# Mutations in a nanobody against a Cellulomonas helix-and-strand site

A site where a helix lies beside an exposed strand poses two chemical problems at once. The strand offers backbone groups for hydrogen bonding, while the helix mixes nonpolar side chains with charges of both signs. The target here was the regulator of ribonuclease activity B domain-containing protein from Cellulomonas sp. WB94, and the binder was a nanobody (VHH). All structures and outcomes below were predicted by computation, and none was measured.

Target sequence: MEVGAVCPRLRPVDLESLVDQQRQKTAETWSVLLDHGLREGSPLDVETFFFADDEAAAVSLVEALAAEGTTATTESFQAKAGLFRKKTVWAVQADSALPVASLAVLADLTEAMVRQAARAGAVYDGWGAQIPES

Starting nanobody: QVKLQQSGGGLVQPGGSLRLSCAASESIRNFYLMGWYRQAPGNQRELVATILDDGNRLYADSVKGRFTISRDNAKNTVYLQMNNLEPGDTAVYYCNLESREDEEGDEDYWGQGTQVTVSS

In silico complex, binder last:
């Protein structure tokens, strides 16, 4: 079994670097959305993904998101932790309905979600959205 | 030259599930976009799902909640889990990996396609 059932908290410099990186990746994803026909300013439903190695972190994240009006759920599953070993991991998914989508709104959402994960001791794992049908 | 080996297609009844795999001959960390397209007879090839190198995921509206794209960097493989399949999902499915390019433009690589048939 691999030691590290709890994700270490990021140092402040590492967190700011992660925020900057994820904002850049959101800009790249935004460009793909535009390439496939999303119009800036239209509504967009966004799902944000996280995982945690312990239940308390997952529950804390769900509660913190709910306090800000963001619906989130969590499910546990078994993941490999080494040869012949498994550990329980909690997946968290948050749903955000954006009435007006823009790069600025998505980037700010990304930053907020990255910071929420760090505060709860969870790991941010990206976001997803639907591509408009042509 | 990157080679993509697709697997996992077939015939399934409505409501059934299939998992498509696309194994790359080199590290999928080298690719900016990794995704799945499909083409039914008489239609243009359409995007089904894509995952970006940091895990952001995009899905066609027609497959929301039913299909999940994922990757395993250790196995250099991209997956499409397809649940609650409908006859409208019948198509040839293609995996596509697209790398970041220098000033000459993007390079993209396509698998050979696999048939998915959902009986009516």
């Amino acid at each position: 079994m691999e030691v590290g059932a709890v994700c270490p908290r990021l140092r402040p410099v590492d967190l700011e670097s992660l925020v900057d990186q994820q904002r850049q990746k959101t800009a790249e994803t935004w460009s793909v959305l535009l390439d496939h026909g999303l119009r800036e300013g239209s509504p967009l439903d966004v799902e944000t993904f996280f995982f945690a190695d312990d239940e308390a972190a997952a529950v804390s994240l769900v509660e913190a998101l709910a306090a800000e009006g963001t619906t989130a759920t969590t499910e546990s599953f078994q993941a490999k932790a080494g040869l012949f070993r498994k550990k329980t991991v909690w997946a968290v998914q948050a749903d955000s309905a954006l009435p007006v989508a823009s790069l600025a709104v998505l980037a700010d959402l990304t930053e907020a979600m990255v910071r929420q994960a760090a505060r709860a001791g969870a790991v941010y794992d990206g976001w997803g959205a639907q591509i408009p049908e042509s | 030259q990157v080679k993509l080996q697709q697997s996992g297609g077939g015939l399934v009844q409505p409501g059934g599930s299939l998992r498509l795999s696309c194994a790359a001959s080199e590290s999928i960390r080298n690719f900016y976009l990794m995704g799945w397209y499909r083409q039914a007879p008489g239609n243009q090839r359409e995007l089904v799902a894509t995952i970006l190198d940091d895990g952001n995921r995009l899905y066609a509206d027609s497959v929301k909640g039913r299909f999940t794209i994922s990757r395993d960097n250790a196995k250099n493989t991209v997956y499409l889990q397809m649940n609650n399949l409908e006859p409208g999902d019948t198509a040839v499915y293609y995996c596509n990996l697209e790398s970041r390019e220098d000033e000459e433009g993007d390079e993209d690589y396509w698998g050979q396609g696999t048939q998915v048939t959902v009986s009516s």

Residues are numbered sequentially along each chain, without an antibody scheme, and all mutations were in the binder.

At the start, the binder's second complementarity-determining region (CDR2) supplied most of the interface. The backbones of its Arg57 and Tyr59 paired with the target strand at Trp127, Ala129 and Ile131, while its Asn56 and Leu58 touched both strand and helix. Binder Asp53 and Arg100 formed salt bridges with target Lys25 and Glu28, respectively.

## Trial 1: tyrosine in place of Leu52, glutamine in place of Asp54

With Tyr52 and Gln54 in CDR2, the design ranked far lower than the start, which was retained. Leu52 had rested against target Thr29, and Asp54 against target Lys25. The variant could not be placed reliably. Larger side chains may have crowded the helix, but neither mutation was tested alone.

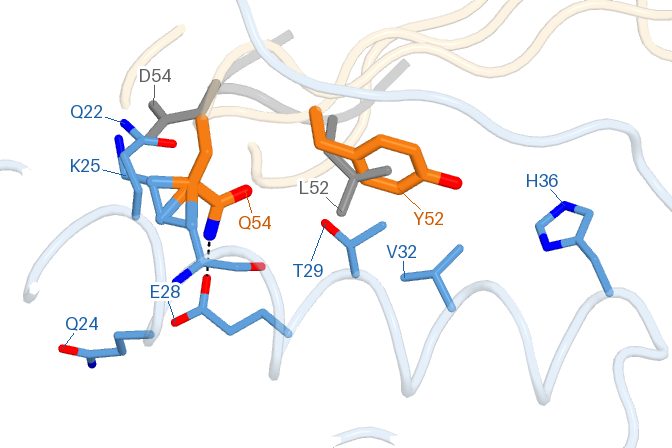
Tyrosine in place of Leu52 and glutamine in place of Asp54 near target Lys25 and Thr29, with old side chains gray, new ones orange and target residues blue. In every panel, a dashed line is a polar contact in that particular model; only those that persist from model to model count as bonds in the text.

## Trial 2: lysine in place of Tyr59

Lysine at position 59 was predicted to be helpful, giving a new best design so far. Like tyrosine, it bonded to target Ala129 and Ile131 through its backbone, so its own contacts did not explain the gain. Elsewhere, binder Arg29 and Asn73 made polar contacts with target Glu2, and binder Asp61 stopped packing against target Glu133.

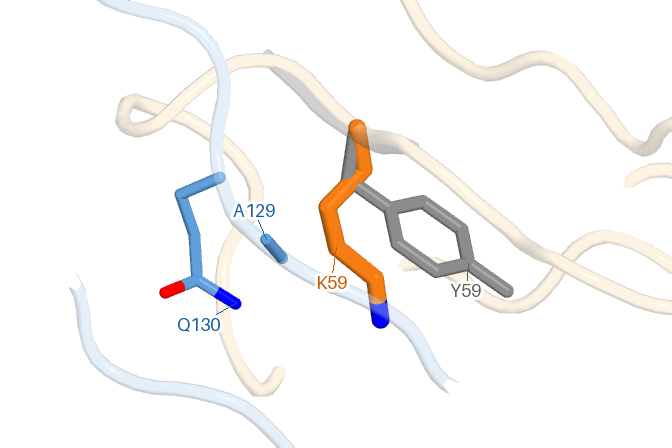
Lysine in place of Tyr59, beside target Ala129 and Gln130.

## Trial 3: glutamate in place of Asp53, phenylalanine in place of Arg57

The variant carrying Glu53 and Phe57 was predicted to bind far more weakly than the best design so far and was dropped. Phe57 kept the strand pairing and the contact with target Phe49, but could not replace arginine's bonds to target Asp125. Glu53 lost the salt bridge to target Lys25 despite retaining a negative charge. Either loss could have mattered.

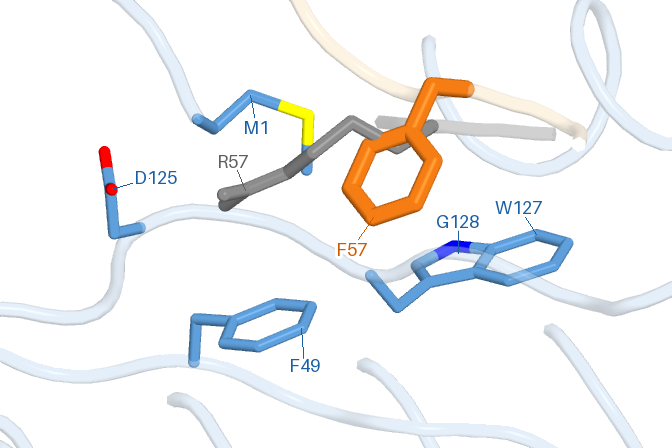
Phenylalanine in place of Arg57, near target Phe49, Asp125 and Trp127.

## Trial 4: phenylalanine in place of Leu58

Phenylalanine at position 58 was predicted to be harmless, ranking about level with the best design so far, and was not adopted. The ring kept leucine's contacts with target Val32, Leu33 and Ile131, and exchanged target Thr29 and Ala129 for His36. This nonpolar patch apparently accepted extra bulk without rewarding it.

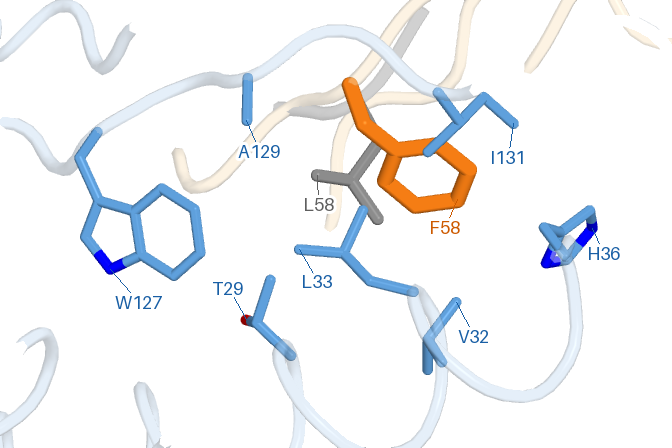
Phenylalanine in place of Leu58, among target Val32, Leu33, His36 and Ile131.

## Trial 5: leucine in place of Arg57

Leucine at position 57 was predicted to be very harmful and was rejected. Arginine had lain against target Phe49 while giving target Asp125 a salt bridge and a hydrogen bond to its backbone. No dependable complex emerged with leucine, plausibly because it could offer only the nonpolar part of that chemistry.

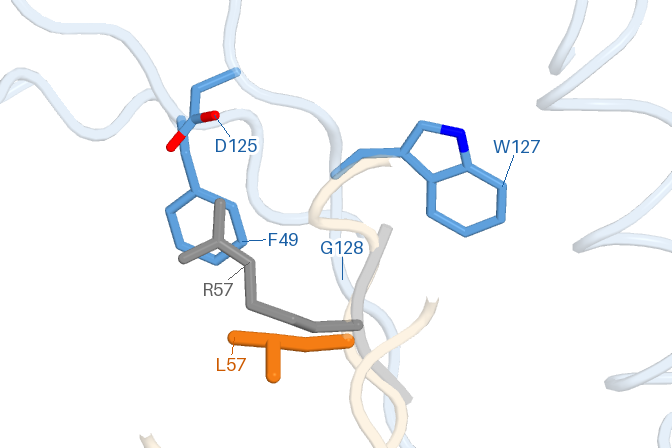
Leucine in place of Arg57, near target Phe49 and Asp125.

## Trial 6: tryptophan in place of Asp53, aspartate in place of Arg100

Together, Trp53 and Asp100 ranked far lower than the best design so far, and neither was kept. Tryptophan lay against target Lys25 and Glu28 but could not pair with the lysine's charge. In CDR3, Asp100 made no lasting contact, whereas arginine had paired with target Glu28. New contacts, including a salt bridge from binder Lys59 to target Glu47, apparently did not compensate.

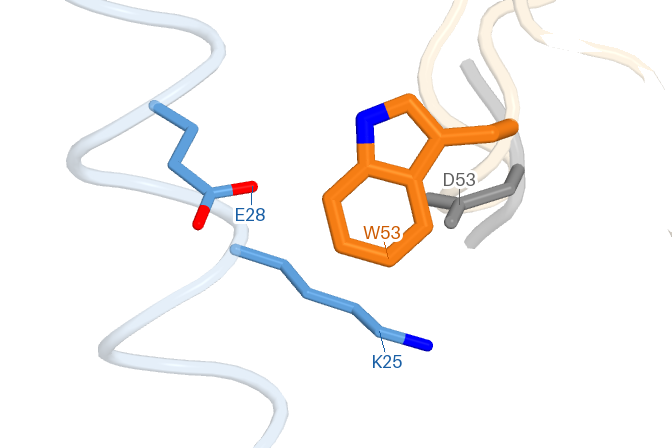
Tryptophan in place of Asp53, beside target Lys25 and Glu28.

## Trial 7: tryptophan in place of Asp53, phenylalanine in place of Asn56

The design with Trp53 and Phe56 was predicted to bind much worse and was discarded. It had no well-defined position on the target. The rings removed the groups that had bonded to target Lys25, Thr29 and the Trp127 backbone, so lost polar contacts and added bulk were both possible causes.

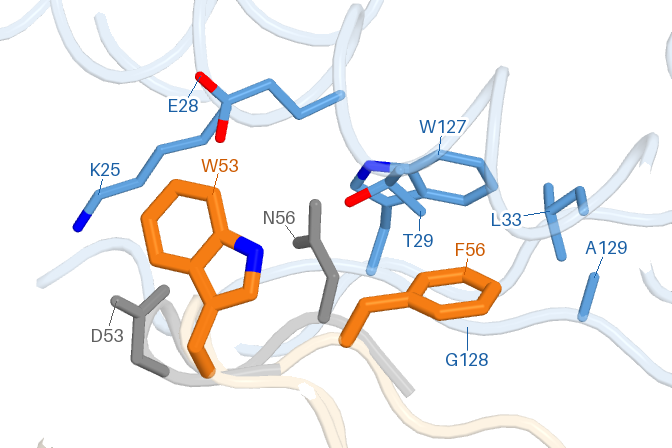
Tryptophan in place of Asp53 and phenylalanine in place of Asn56, near target Lys25, Thr29 and Trp127.

## Trial 8: threonine in place of Asp53, proline in place of Leu58

Combining Thr53 with Pro58 was predicted to be strongly harmful, leaving the best design so far unchanged. No reliable binding mode was found. Threonine lacked the charge that had paired with target Lys25. Proline may have distorted the paired backbone on either side, besides giving up leucine's reach toward target Val32 and Leu33.

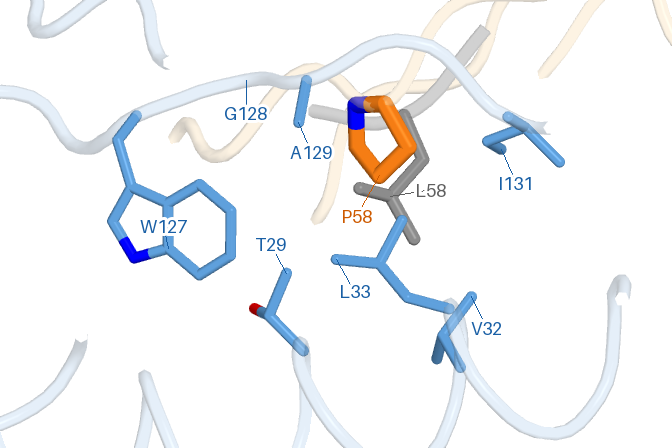
Proline in place of Leu58, near target Val32, Leu33 and Ala129.

## Trial 9: histidine in place of Asn56

With histidine at position 56, the design ranked far lower and was set aside. Asparagine had linked the target's helix and strand through hydrogen bonds to Thr29 and the Trp127 backbone. Histidine can also form hydrogen bonds, yet the variant's placement was uncertain, suggesting that its ring could not reproduce the amide's geometry.

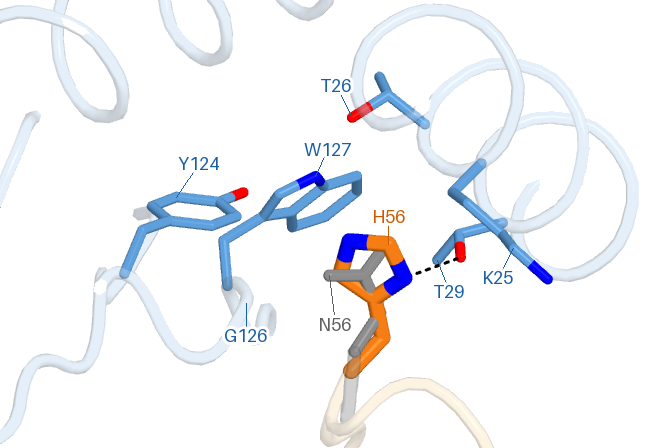
Histidine in place of Asn56, near target Thr29 and Trp127.

## Trial 10: alanine in place of Asn56

The Ala56 variant was predicted to bind far more weakly and was not carried forward. It yielded no trustworthy complex. Because alanine is smaller than asparagine, crowding was an unlikely cause, and the missing bonds to target Thr29 and Trp127 were a more plausible one.

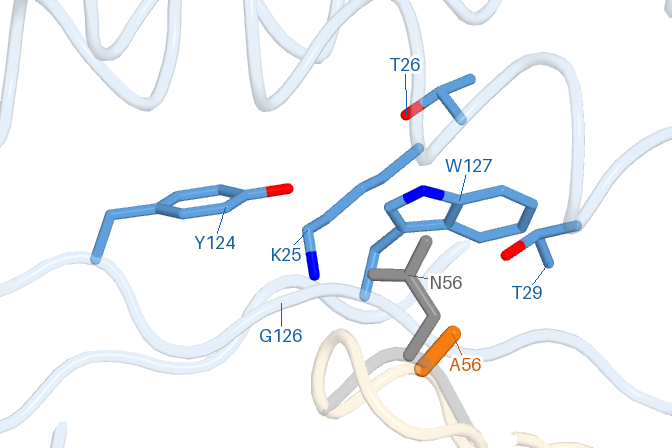
Alanine in place of Asn56, near target Thr29, Gly126 and Trp127.

## Trial 11: leucine in place of Asn56

Leucine at position 56 was predicted to be very harmful, so asparagine stayed. This variant also could not be positioned with confidence. Leucine roughly matches asparagine in size, but its side chain cannot form hydrogen bonds. Taken with histidine and alanine, it suggested that target Thr29 and Trp127 required both the shape and the polarity of the amide.

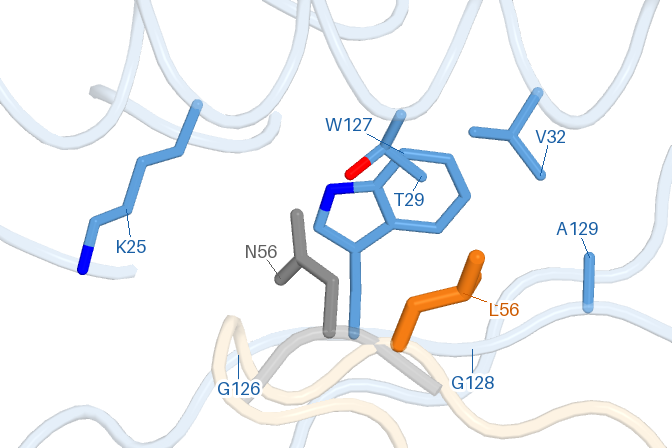
Leucine in place of Asn56, near target Thr29, Val32 and Trp127.

## Trial 12: tyrosine in place of Asn56, asparagine in place of Arg57

The pairing of Tyr56 and Asn57 ranked far lower and was dropped. Its contacts could not be established. An amide one position along evidently did not rescue the design, which lacked both the original link to target Thr29 and the charge facing target Asp125.

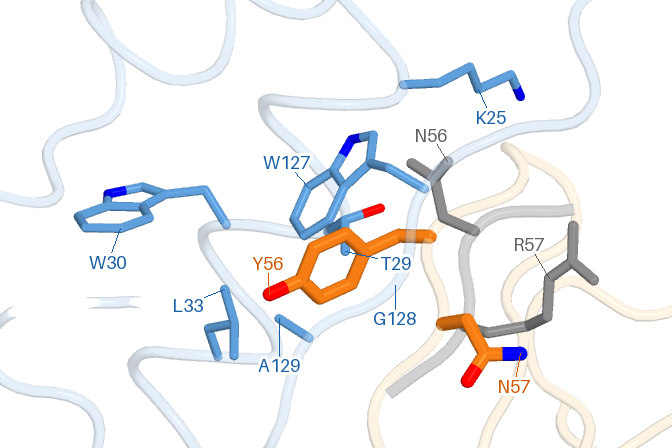
Tyrosine in place of Asn56 and asparagine in place of Arg57, laid onto the earlier design's pose near target Thr29, Trp30 and Trp127.

## Trial 13: asparagine in place of Asp54, isoleucine in place of Leu58

With Asn54 and Ile58, the nanobody was predicted to bind better and became the best design so far. Asp54 had only leaned against target Lys25, whereas asparagine added hydrogen bonds to that residue's backbone and to target Glu28 and Thr29. A neutral amide may have suited the nearby glutamate better than an acid did. Ile58 kept the nonpolar contacts with target Val32, Leu33 and Ile131 but lost Thr29 and Ala129. Neither mutation's contribution was isolated.

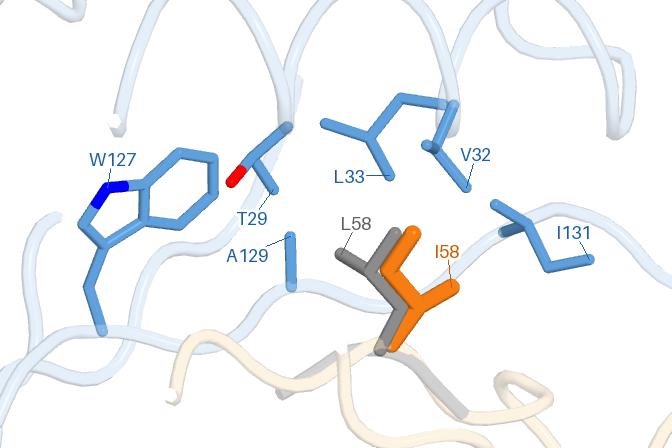
Isoleucine in place of Leu58, among target Val32, Leu33 and Ile131.

## Trial 14: proline in place of Phe31

Proline at position 31 in CDR1 ranked higher and was kept. Neither residue touched the target consistently, although framework Leu47 of the binder recovered a contact with target Ile131 lost in the preceding trial. Proline may have restrained the loop, but the contacts offered no direct explanation.

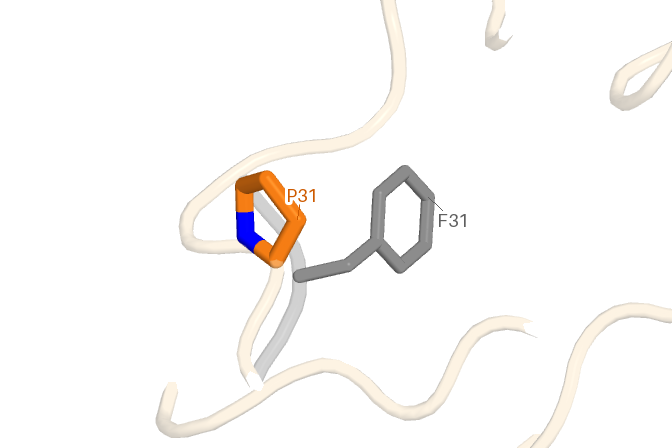
Proline in place of Phe31, with no target residue near enough to be drawn.

## Trial 15: serine in place of Lys59, arginine in place of Glu107

The design with Ser59 and Arg107 was predicted to bind more tightly, and both were adopted. Serine preserved the strand pairing and formed a hydrogen bond with target Gln130, which lysine had merely rested against. Position 107 in CDR3 had no persistent target contact before or after. Binder Asp53 formed a salt bridge with target Lys25, while binder Asn54 traded hydrogen bonds with target Lys25 and Thr29 for one with Gln22. The serine bond may have helped, but an indirect effect of arginine remained possible.

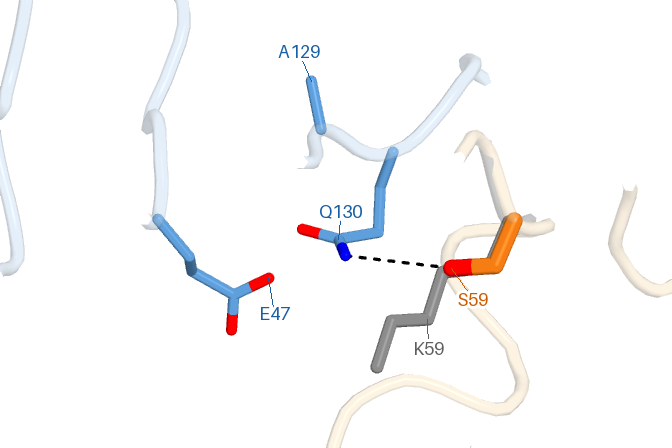
Serine in place of Lys59, near target Glu47, Ala129 and Gln130.

## The final design and what the predictions favor

The design from trial 15 was the best overall and ranked far higher than the start. It differed by Pro31, Asn54, Ile58, Ser59 and Arg107, and its interface was predicted with confidence.

Final nanobody: QVKLQQSGGGLVQPGGSLRLSCAASESIRNPYLMGWYRQAPGNQRELVATILDNGNRISADSVKGRFTISRDNAKNTVYLQMNNLEPGDTAVYYCNLESREDEEGDRDYWGQGTQVTVSS

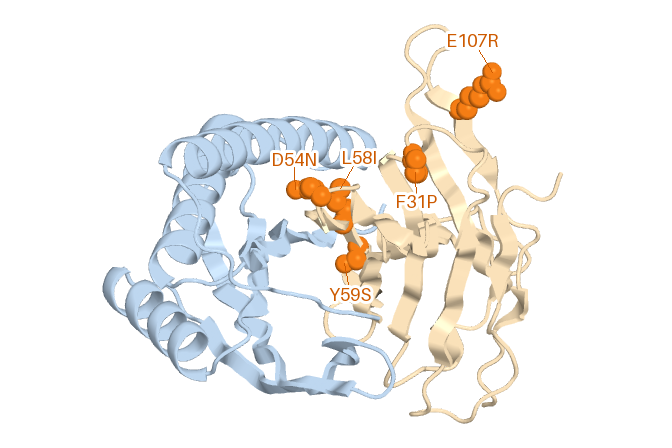
The whole final complex, with the target pale blue, the binder pale orange and side chains that differ from the start as orange spheres.

The predictions favor a binder whose backbone at positions 57, 59 and 61 pairs with the target strand from Trp127 to Ile131. The clearest side-chain preferences are asparagine at 56, bridging target Thr29 and Trp127, and arginine at 57, combining contact with target Phe49 and a salt bridge to Asp125. Position 58 suits a nonpolar residue against target Val32 and Leu33, with leucine, isoleucine and phenylalanine all accommodated.

Around this core, the predictions favor Asp53 and Arg100 opposite target Lys25 and Glu28, and small, neutral polar residues at 54 and 59, although these preferences rest on paired mutations. Proline at 31 is favored without touching the target. The predictions argue against replacing Asn56 or Arg57 and, less certainly, against proline within the paired strand, greater bulk at 52 and 54, or removing the charges that complement the helix.